# Refining a nanobody against a bacterial nitroreductase

The starting design was a 114-residue nanobody set against helices and adjoining loops of a bacterial oxygen-insensitive NADPH nitroreductase. Every structure here was computed, and every binding outcome was inferred from those models rather than measured.

Target sequence: MIRDLVEKSRSFRGYDPSYRLTEPDLLELVDCARLTPSAMNRQPLKYYLAWEQEETATIQALTKWAGALQQVTLPHAGHYPPAFIVICQDIQISASLNAFLKDVGIAAQTMLLAAAEKGLGGCMVGNFVPESIREALGLPETLVPQLIVAVGKPDETVVLTGMPEDGSTAYYRDENDVHYVPKRPLAELVIPHTVVQAGADSRG

Starting nanobody: QVQLVESGGGLVQVGGSLRLSCVVSGSNFSDSFVGWYRQAPGKRREMVADIVDTGVTVYAGSVKGRFTISRDNAKKTSYLQMNNVKPEDTGVYYCRLFSDDDYWGQGTQVTVSS

Co-folded model of the target and the binder:
Amino acid sequence: MIRDLVEKSRSFRGYDPSYRLTEPDLLELVDCARLTPSAMNRQPLKYYLAWEQEETATIQALTKWAGALQQVTLPHAGHYPPAFIVICQDIQISASLNAFLKDVGIAAQTMLLAAAEKGLGGCMVGNFVPESIREALGLPETLVPQLIVAVGKPDETVVLTGMPEDGSTAYYRDENDVHYVPKRPLAELVIPHTVVQAGADSRG
Amino acid sequence: QVQLVESGGGLVQVGGSLRLSCVVSGSNFSDSFVGWYRQAPGKRREMVADIVDTGVTVYAGSVKGRFTISRDNAKKTSYLQMNNVKPEDTGVYYCRLFSDDDYWGQGTQVTVSS
């Protein structure tokens, strides 16, 4: 059921080094993303697939992970993602990058849910310099990297929790390297319906 | 707050060398990526070089082999060594600090003359 996939699909920052992915594995994820909604059905996204160690090491080196966790470098050495999908906008289709940010998020999440269905997982990585990724991968200037999706077999524990007393949404880790993600309660996210009083004066 | 101050620009003859500096204050420099960009008159600003927090570098094809980016975390400074300069290298050179936020310097002019 979809709820189970959403619960399984955590942002994982540690991967089993013995579990490799291949081009067919990544193509299956992109095929799911291909079917998602696009603004005006323009479909301006292109996907660069990296599964071989040289390219994945390059992408890993050019990305920053888990900036809110001080004193920890993630992923831990030896536990890097075995694969990446770089979501690019093809500006020959449309140069309006902001118009398609929703497309990027939809495509990325769809691929991660599809990965979860296969017992895999990943992470959306936004902390990179697009021009550096483009140059390092030999991509033409018409392809603008928008988001990087790491994919692999997770080898860390990620736990959803309730909000702490201070209301912080910051993720954190304990001494056993378990990652905690506070989630706001449902009632907080749902905007209450209010009845607009026409012309009423409540001066009592 | 965060300030980026470029220096070292000026006139340089074709085939010559120039070293640009970017001093950063008010940030955690060691955790940031540092980049150099340039803008020629009538053209869009383009990436020249980038150096990540771990020291990995990326160069635009037009400067590869001629320019070298480096960083000194103790001095919170990035350098761009420009060798064998060409007329096409003329422009305003900007330092960029990429972290959670994106910061730019005011730029330093480089003019390549024969």

Residues are numbered sequentially along each chain, not by an antibody scheme. The nanobody's Phe33 in CDR1, with Val52 and Val58 in CDR2, gathered around target Leu62, while Phe98 in CDR3 lay against the target loop from Asn127 to Val129. Salt bridges joined binder Asp53 to target Lys64 and binder Arg96 to target Glu131. Binder Asp50 formed a hydrogen bond with target Ser132.

## 1. Arginine 96 to lysine

Mutating arginine 96 to lysine in CDR3 left predicted affinity about the same. The salt bridge to target Glu131 disappeared and the nanobody shifted, losing hydrogen bonds to target Lys64 and Ser132 but bringing its Phe33 against target Phe128. The bridge therefore seemed dispensable, at least in the altered pose. The starting design remained the current lead.

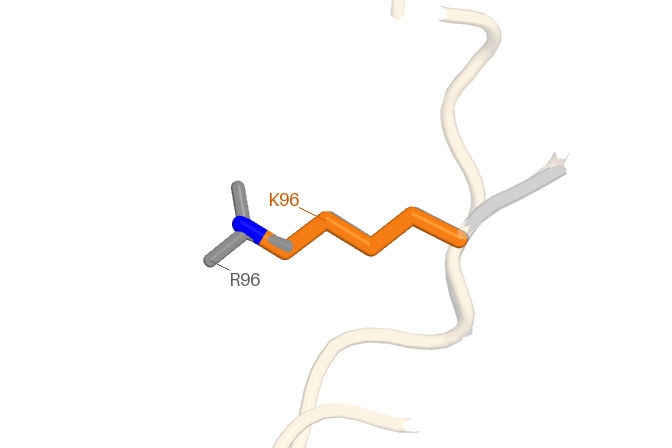
Arginine 96 (gray) to lysine (orange), with the old binder laid onto the new pose and no target residue (blue in other close-ups) near enough to draw. In every panel, a dashed line is a polar contact in that particular model; the text goes by what most predictions agree on, which may be fewer bonds.

## 2. Serine 32 to leucine and phenylalanine 33 to leucine

Two CDR1 mutations, serine 32 to leucine and phenylalanine 33 to leucine, produced a large predicted loss. The candidate could not be placed reliably on the target. Ser32 had only grazed target Lys64, whereas Phe33 had contacted target Leu62, Lys64 and Val129. Removal of the broad ring is a plausible cause, although added bulk at position 32 could also have mattered.

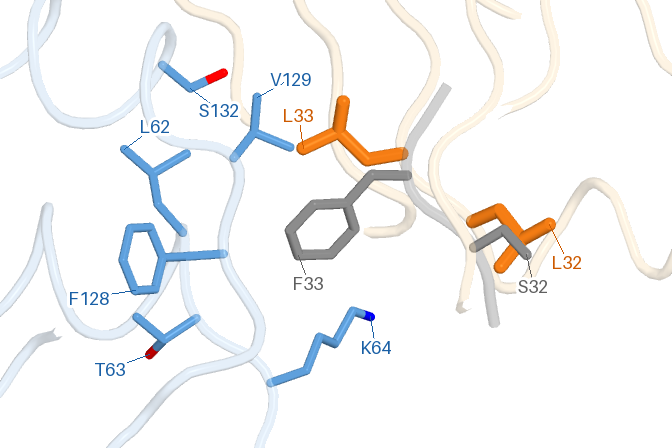
Serine 32 to leucine and phenylalanine 33 to leucine, with target residues including Leu62, Lys64 and Val129.

## 3. Valine 56 to leucine and aspartate 100 to histidine

With valine 56 to leucine in CDR2 and aspartate 100 to histidine in CDR3, predicted affinity rose. Val56 had rested on target Ala61, and the longer leucine reached the hydrophobic side chain of target Leu62. His100 met target Gly67, where aspartate had found no stable partner, and binder Val58 gained contact with target Ala136. Either mutation could account for the gain, and both were carried forward in the current lead.

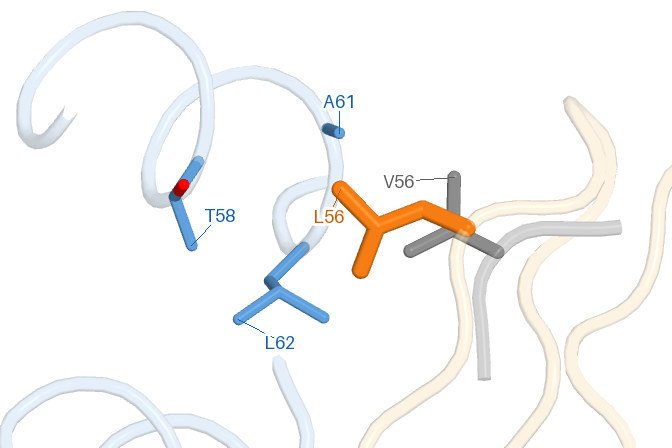
Valine 56 to leucine, beside target Thr58, Ala61 and Leu62.

## 4. Threonine 54 to isoleucine and leucine 56 to glutamate

A candidate combining threonine 54 to isoleucine with leucine 56 to glutamate was predicted to bind much more weakly. Both CDR2 side chains only brushed target Ala61. That was no change for position 54, but position 56 had lost its hold on target Leu62, and binder Val58 parted from target Ala136. A carboxylate is costly to strip of water and probably suited this nonpolar patch poorly, though its effect was not isolated.

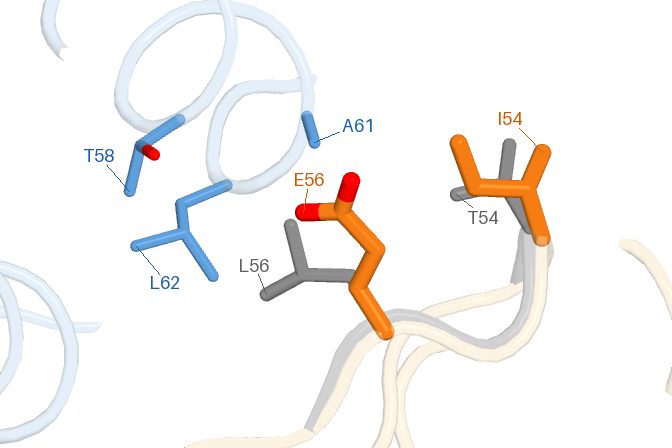
Threonine 54 to isoleucine and leucine 56 to glutamate, with target Thr58, Ala61 and Leu62.

## 5. Serine 99 to lysine

The predicted effect of serine 99 to lysine was neutral. This CDR3 serine had skimmed target Lys64 and Asn127. Lysine made a backbone hydrogen bond to Asn127, and binder Arg96 gained contact with target Val129, but the new charge formed no salt bridge. The mutation was not kept.

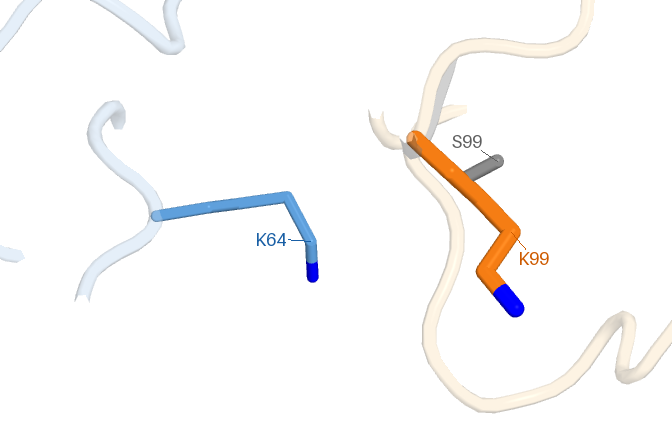
Serine 99 to lysine, near target Lys64.

## 6. Aspartate 50 to tyrosine and leucine 56 to asparagine

Pairing aspartate 50 to tyrosine with leucine 56 to asparagine in CDR2 made predicted affinity fall sharply. Asp50 had hydrogen-bonded to target Ser132, and Leu56 had covered target Leu62. Tyrosine may have been hard to accommodate, or polar asparagine may have weakened the hydrophobic contact. No dependable model of the complex emerged to separate these explanations.

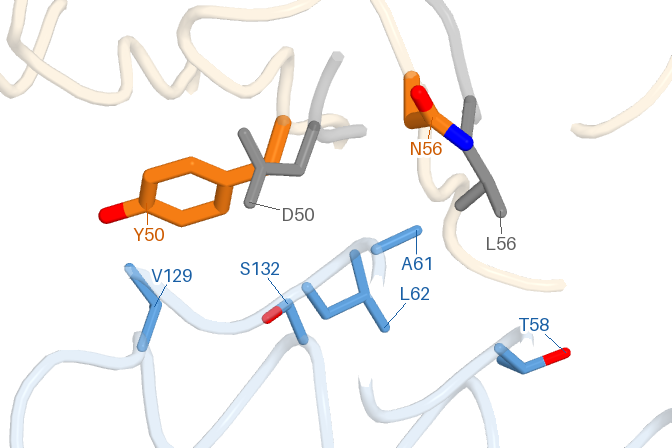
Aspartate 50 to tyrosine and leucine 56 to asparagine, with target residues including Leu62, Val129 and Ser132.

## 7. Phenylalanine 33 to leucine and phenylalanine 98 to tyrosine

Together, phenylalanine 33 to leucine and phenylalanine 98 to tyrosine had a strongly negative predicted effect. Tyr98 preserved the old ring's contacts and added hydrogen bonds to target Asn127 and the backbone of target Phe128. Leu33, however, lacked phenylalanine's close fit against target Leu62 and Lys64, and the binder's framework residue Met47 drew away from target Glu131 and Ser132. As in candidate 2, suspicion fell on the missing ring at position 33.

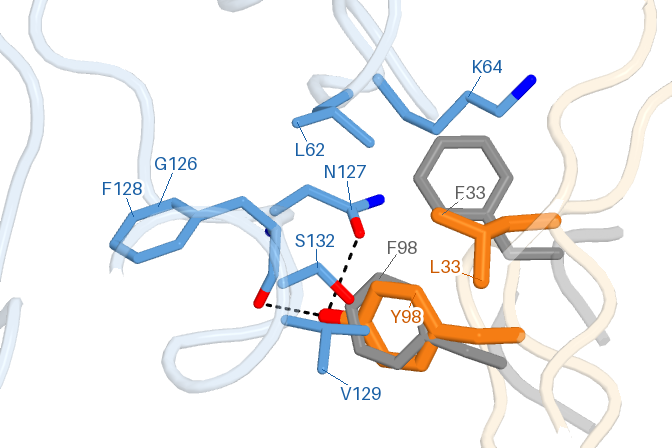
Phenylalanine 33 to leucine and phenylalanine 98 to tyrosine, with target residues including Leu62, Lys64, Asn127 and Phe128.

## 8. Aspartate 50 to lysine and phenylalanine 98 to tyrosine

Aspartate 50 to lysine, made alongside phenylalanine 98 to tyrosine, gave a large predicted loss. The nanobody's placement became too uncertain to assign contacts. Since Tyr98 had fitted its site in candidate 7, the likelier difficulty was lysine, which would bring a long, charged side chain toward target Ser132 and its nonpolar neighbors.

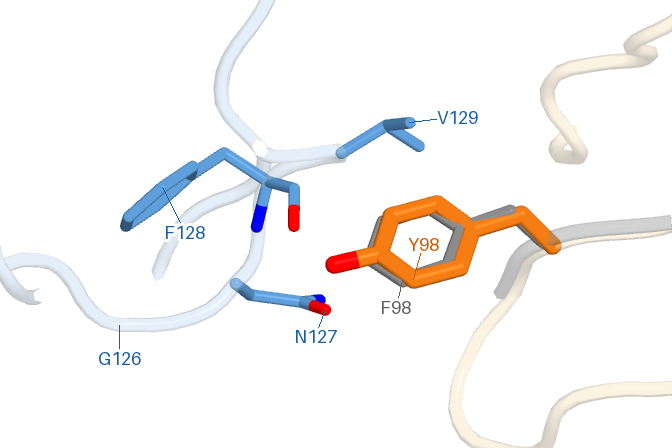
Phenylalanine 98 to tyrosine, with the variant laid onto the earlier design's pose beside target Gly126 to Val129.

## 9. Serine 99 to proline

After mutation of serine 99 to proline, predicted affinity fell. Proline pressed more closely against target Lys64 than serine had, but binder Arg96 lost its salt bridge to target Glu131 and binder His100 left target Gly67. Proline's restricted backbone may have reshaped CDR3 at the expense of contacts on either side.

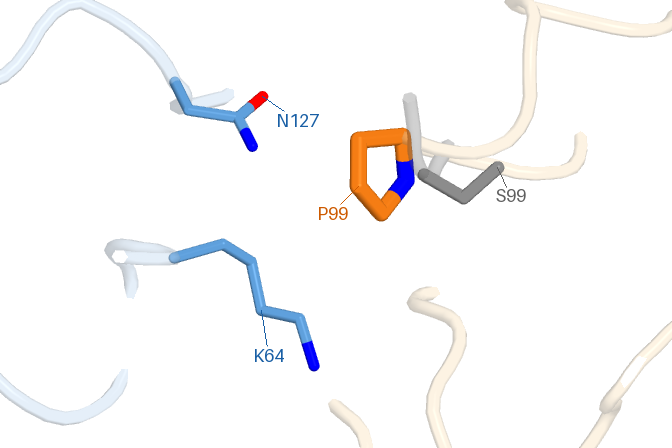
Serine 99 to proline, beside target Lys64 and Asn127.

## 10. Threonine 54 to isoleucine and arginine 96 to tyrosine

The candidate carrying threonine 54 to isoleucine and arginine 96 to tyrosine was predicted to bind far more weakly, and no convincing arrangement on the target was found. Tyrosine could not reproduce the salt bridge to target Glu131, but candidate 1 had tolerated that loss. The rigid ring may have fitted badly, or the fault may have lain with Ile54, also present in the poorly performing candidate 4.

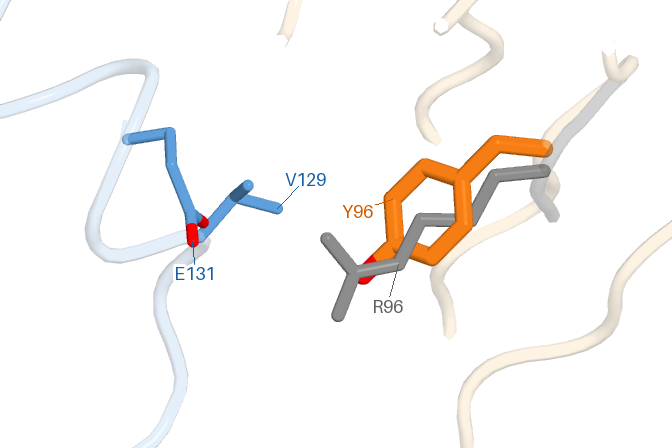
Arginine 96 to tyrosine, with target Val129 and Glu131.

## 11. Tyrosine 59 to glutamate and serine 99 to methionine

Changing tyrosine 59 to glutamate and serine 99 to methionine made little difference to predicted affinity. Before and after, position 59 in CDR2 made only glancing contact with target Glu135, as did position 99 with target Lys64 and Asn127. Both side chains appeared peripheral, and the current lead stood.

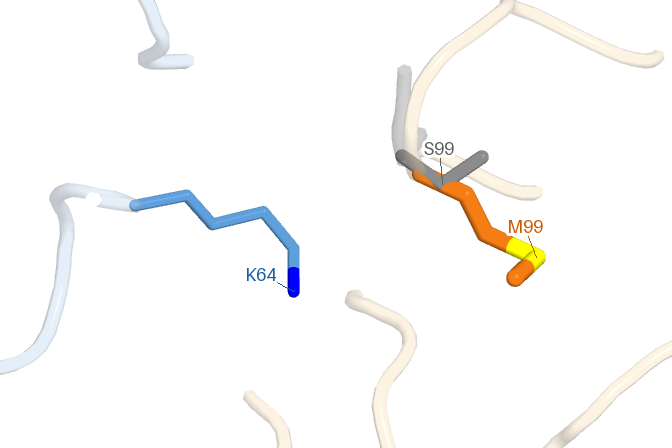
Serine 99 to methionine, near target Lys64.

## 12. Aspartate 50 to glutamine and valine 58 to serine

For aspartate 50 to glutamine with valine 58 to serine, the predicted effect was strongly negative, and the binding geometry was left unresolved. Val58 had spanned target Leu62, Ser132, Glu135 and Ala136, a surface that small, polar serine would probably cover poorly. Glutamine might also have disturbed the hydrogen bond from position 50 to target Ser132.

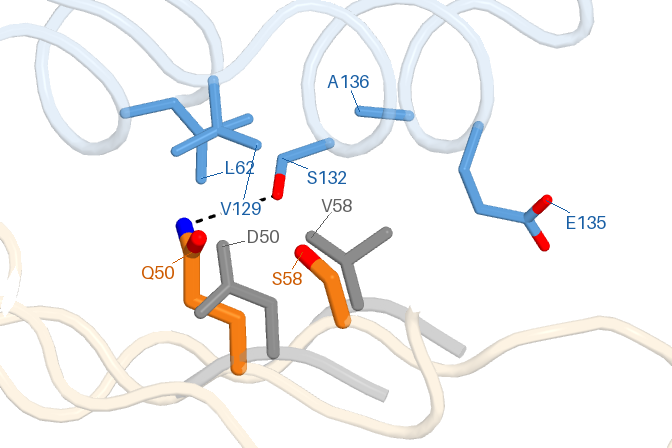
Aspartate 50 to glutamine and valine 58 to serine, with target Leu62, Val129, Ser132, Glu135 and Ala136.

## 13. Valine 34 to alanine and threonine 54 to glutamine

Valine 34 to alanine in CDR1 and threonine 54 to glutamine in CDR2 brought a predicted loss. Neither old residue had engaged the target closely, and neither replacement made lasting contact. Elsewhere, binder Phe33 gained contacts along target Asn127 to Val129, while the binder's Asp31, Leu56 and Val58 lost theirs with target Lys64, Leu62 and Ala136, respectively. The effect seemed indirect, perhaps arising from altered support for the binding loops.

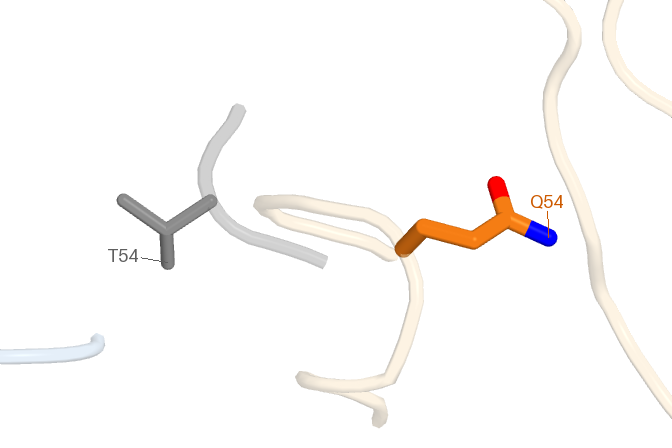
Threonine 54 to glutamine, with the old binder laid onto the new pose and no target residue near enough to draw.

## 14. Leucine 56 to tryptophan and serine 99 to aspartate

With leucine 56 to tryptophan and serine 99 to aspartate, predicted affinity held roughly steady. Tryptophan exchanged leucine's contact with target Leu62 for target Thr58 and Ala61, suggesting room for a larger hydrophobic group along this helix. Asp99 stayed at the margin, while binder His100 traded contact with target Gly67 for a backbone hydrogen bond to target Asn127. Neither mutation was retained.

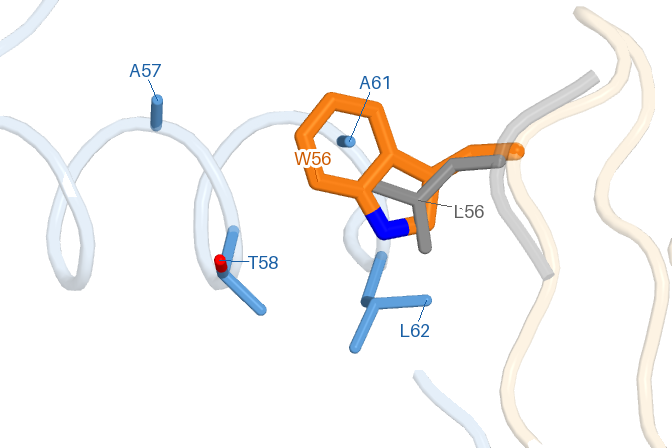
Leucine 56 to tryptophan, beside target Ala57, Thr58, Ala61 and Leu62.

## 15. Aspartate 50 to phenylalanine

The single mutation aspartate 50 to phenylalanine yielded a predicted gain. The ring gave up the hydrogen bond to target Ser132 but stayed against that residue and also reached target Leu62 and Val129. Binder Arg96 and Phe98 gained contacts with target Val129 and Lys64, respectively. Burying more nonpolar surface apparently outweighed the lost polar interactions, including the salt bridge from binder Asp53 to target Lys64. This candidate became the current lead.

The similar tyrosine in candidate 6 had fared very differently, which could reflect either its extra hydroxyl or the accompanying Asn56.

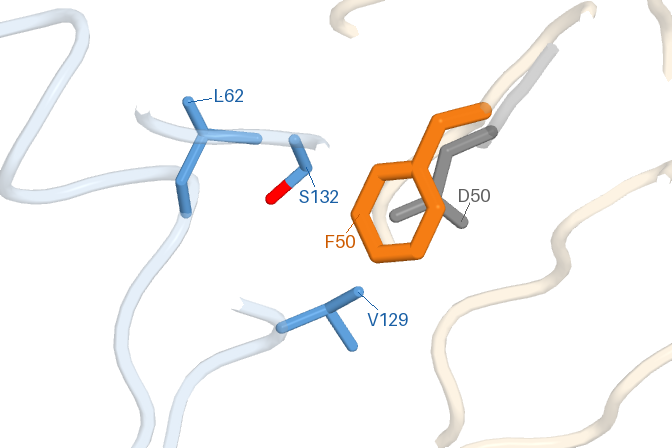
Aspartate 50 to phenylalanine, with target Leu62, Val129 and Ser132.

## 16. Phenylalanine 98 to tyrosine and serine 99 to glycine

A candidate with phenylalanine 98 to tyrosine and serine 99 to glycine was predicted to bind more tightly. Tyr98 kept the ring's contacts with target Lys64 and Asn127 to Val129, and again hydrogen-bonded to target Asn127 and the Phe128 backbone. Gly99 only grazed target Lys64, but its flexibility may have helped CDR3 settle, so the credit could not be divided. The result suggested that the partner mutations had driven the losses in candidates 7 and 8. Both Tyr98 and Gly99 entered the current lead.

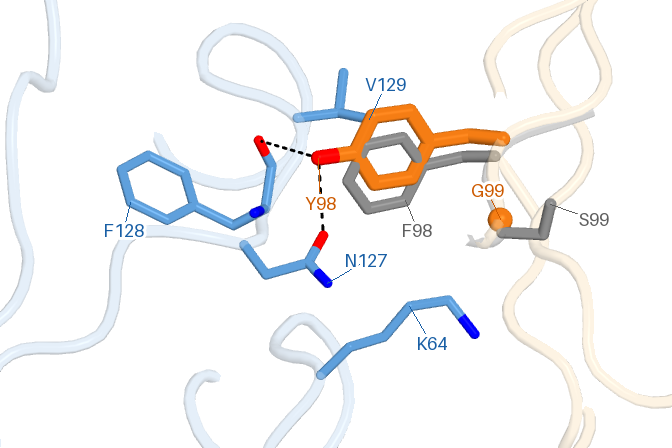
Phenylalanine 98 to tyrosine and serine 99 to glycine, with target Lys64, Asn127, Phe128 and Val129.

## 17. Phenylalanine 50 to proline and leucine 56 to phenylalanine

When phenylalanine 50 to proline was combined with leucine 56 to phenylalanine, predicted affinity fell steeply. Phe56 still met target Ala61 and Leu62, though no longer Thr58. Pro50 retained only target Ser132, giving up Leu62 and Val129, and binder Arg96 and Tyr98 lost contact with target Val129 and Lys64, respectively. Proline's short reach and constrained backbone offered the likelier explanation.

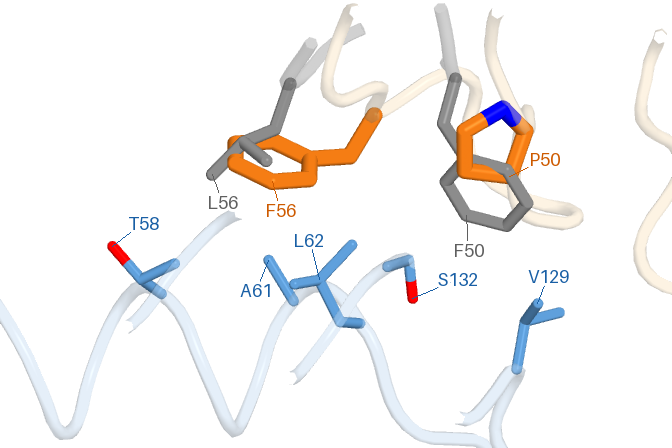
Phenylalanine 50 to proline and leucine 56 to phenylalanine, with target Thr58, Ala61, Leu62, Val129 and Ser132.

## The final design and what the target favors

Candidate 16 was the best design overall, with a confidently modelled interface and a large predicted gain over the start. It carried valine 56 to leucine, aspartate 100 to histidine, aspartate 50 to phenylalanine, phenylalanine 98 to tyrosine and serine 99 to glycine.

Final nanobody: QVQLVESGGGLVQVGGSLRLSCVVSGSNFSDSFVGWYRQAPGKRREMVAFIVDTGLTVYAGSVKGRFTISRDNAKKTSYLQMNNVKPEDTGVYYCRLYGHDDYWGQGTQVTVSS

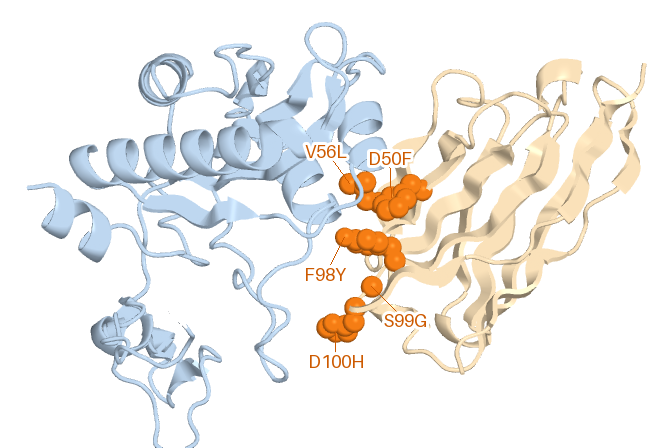
The final complex, with the target pale blue, the binder pale orange and side chains that differ from the start as orange spheres.

The predictions favor a binder that surrounds target Leu62 with hydrophobic side chains: phenylalanines at 33 and 50, valines at 52 and 58, and leucine or a larger nonpolar residue at 56. Phe50, which also reached target Val129, has the most direct support because it was introduced alone. Against the target loop from Asn127 to Val129, they favor tyrosine at 98, which combines aromatic packing with hydrogen bonds, accompanied by glycine at 99. Binder Tyr37 and Arg96 supply polar partners for target Glu131, although the salt bridge appeared dispensable.

The predictions argue against proline at binder position 99, an otherwise tolerant site. With less certainty, because the mutations came in pairs, they also discourage removing the ring at 33, placing lysine, glutamine or proline at 50, and putting polar or charged side chains at 56 or 58.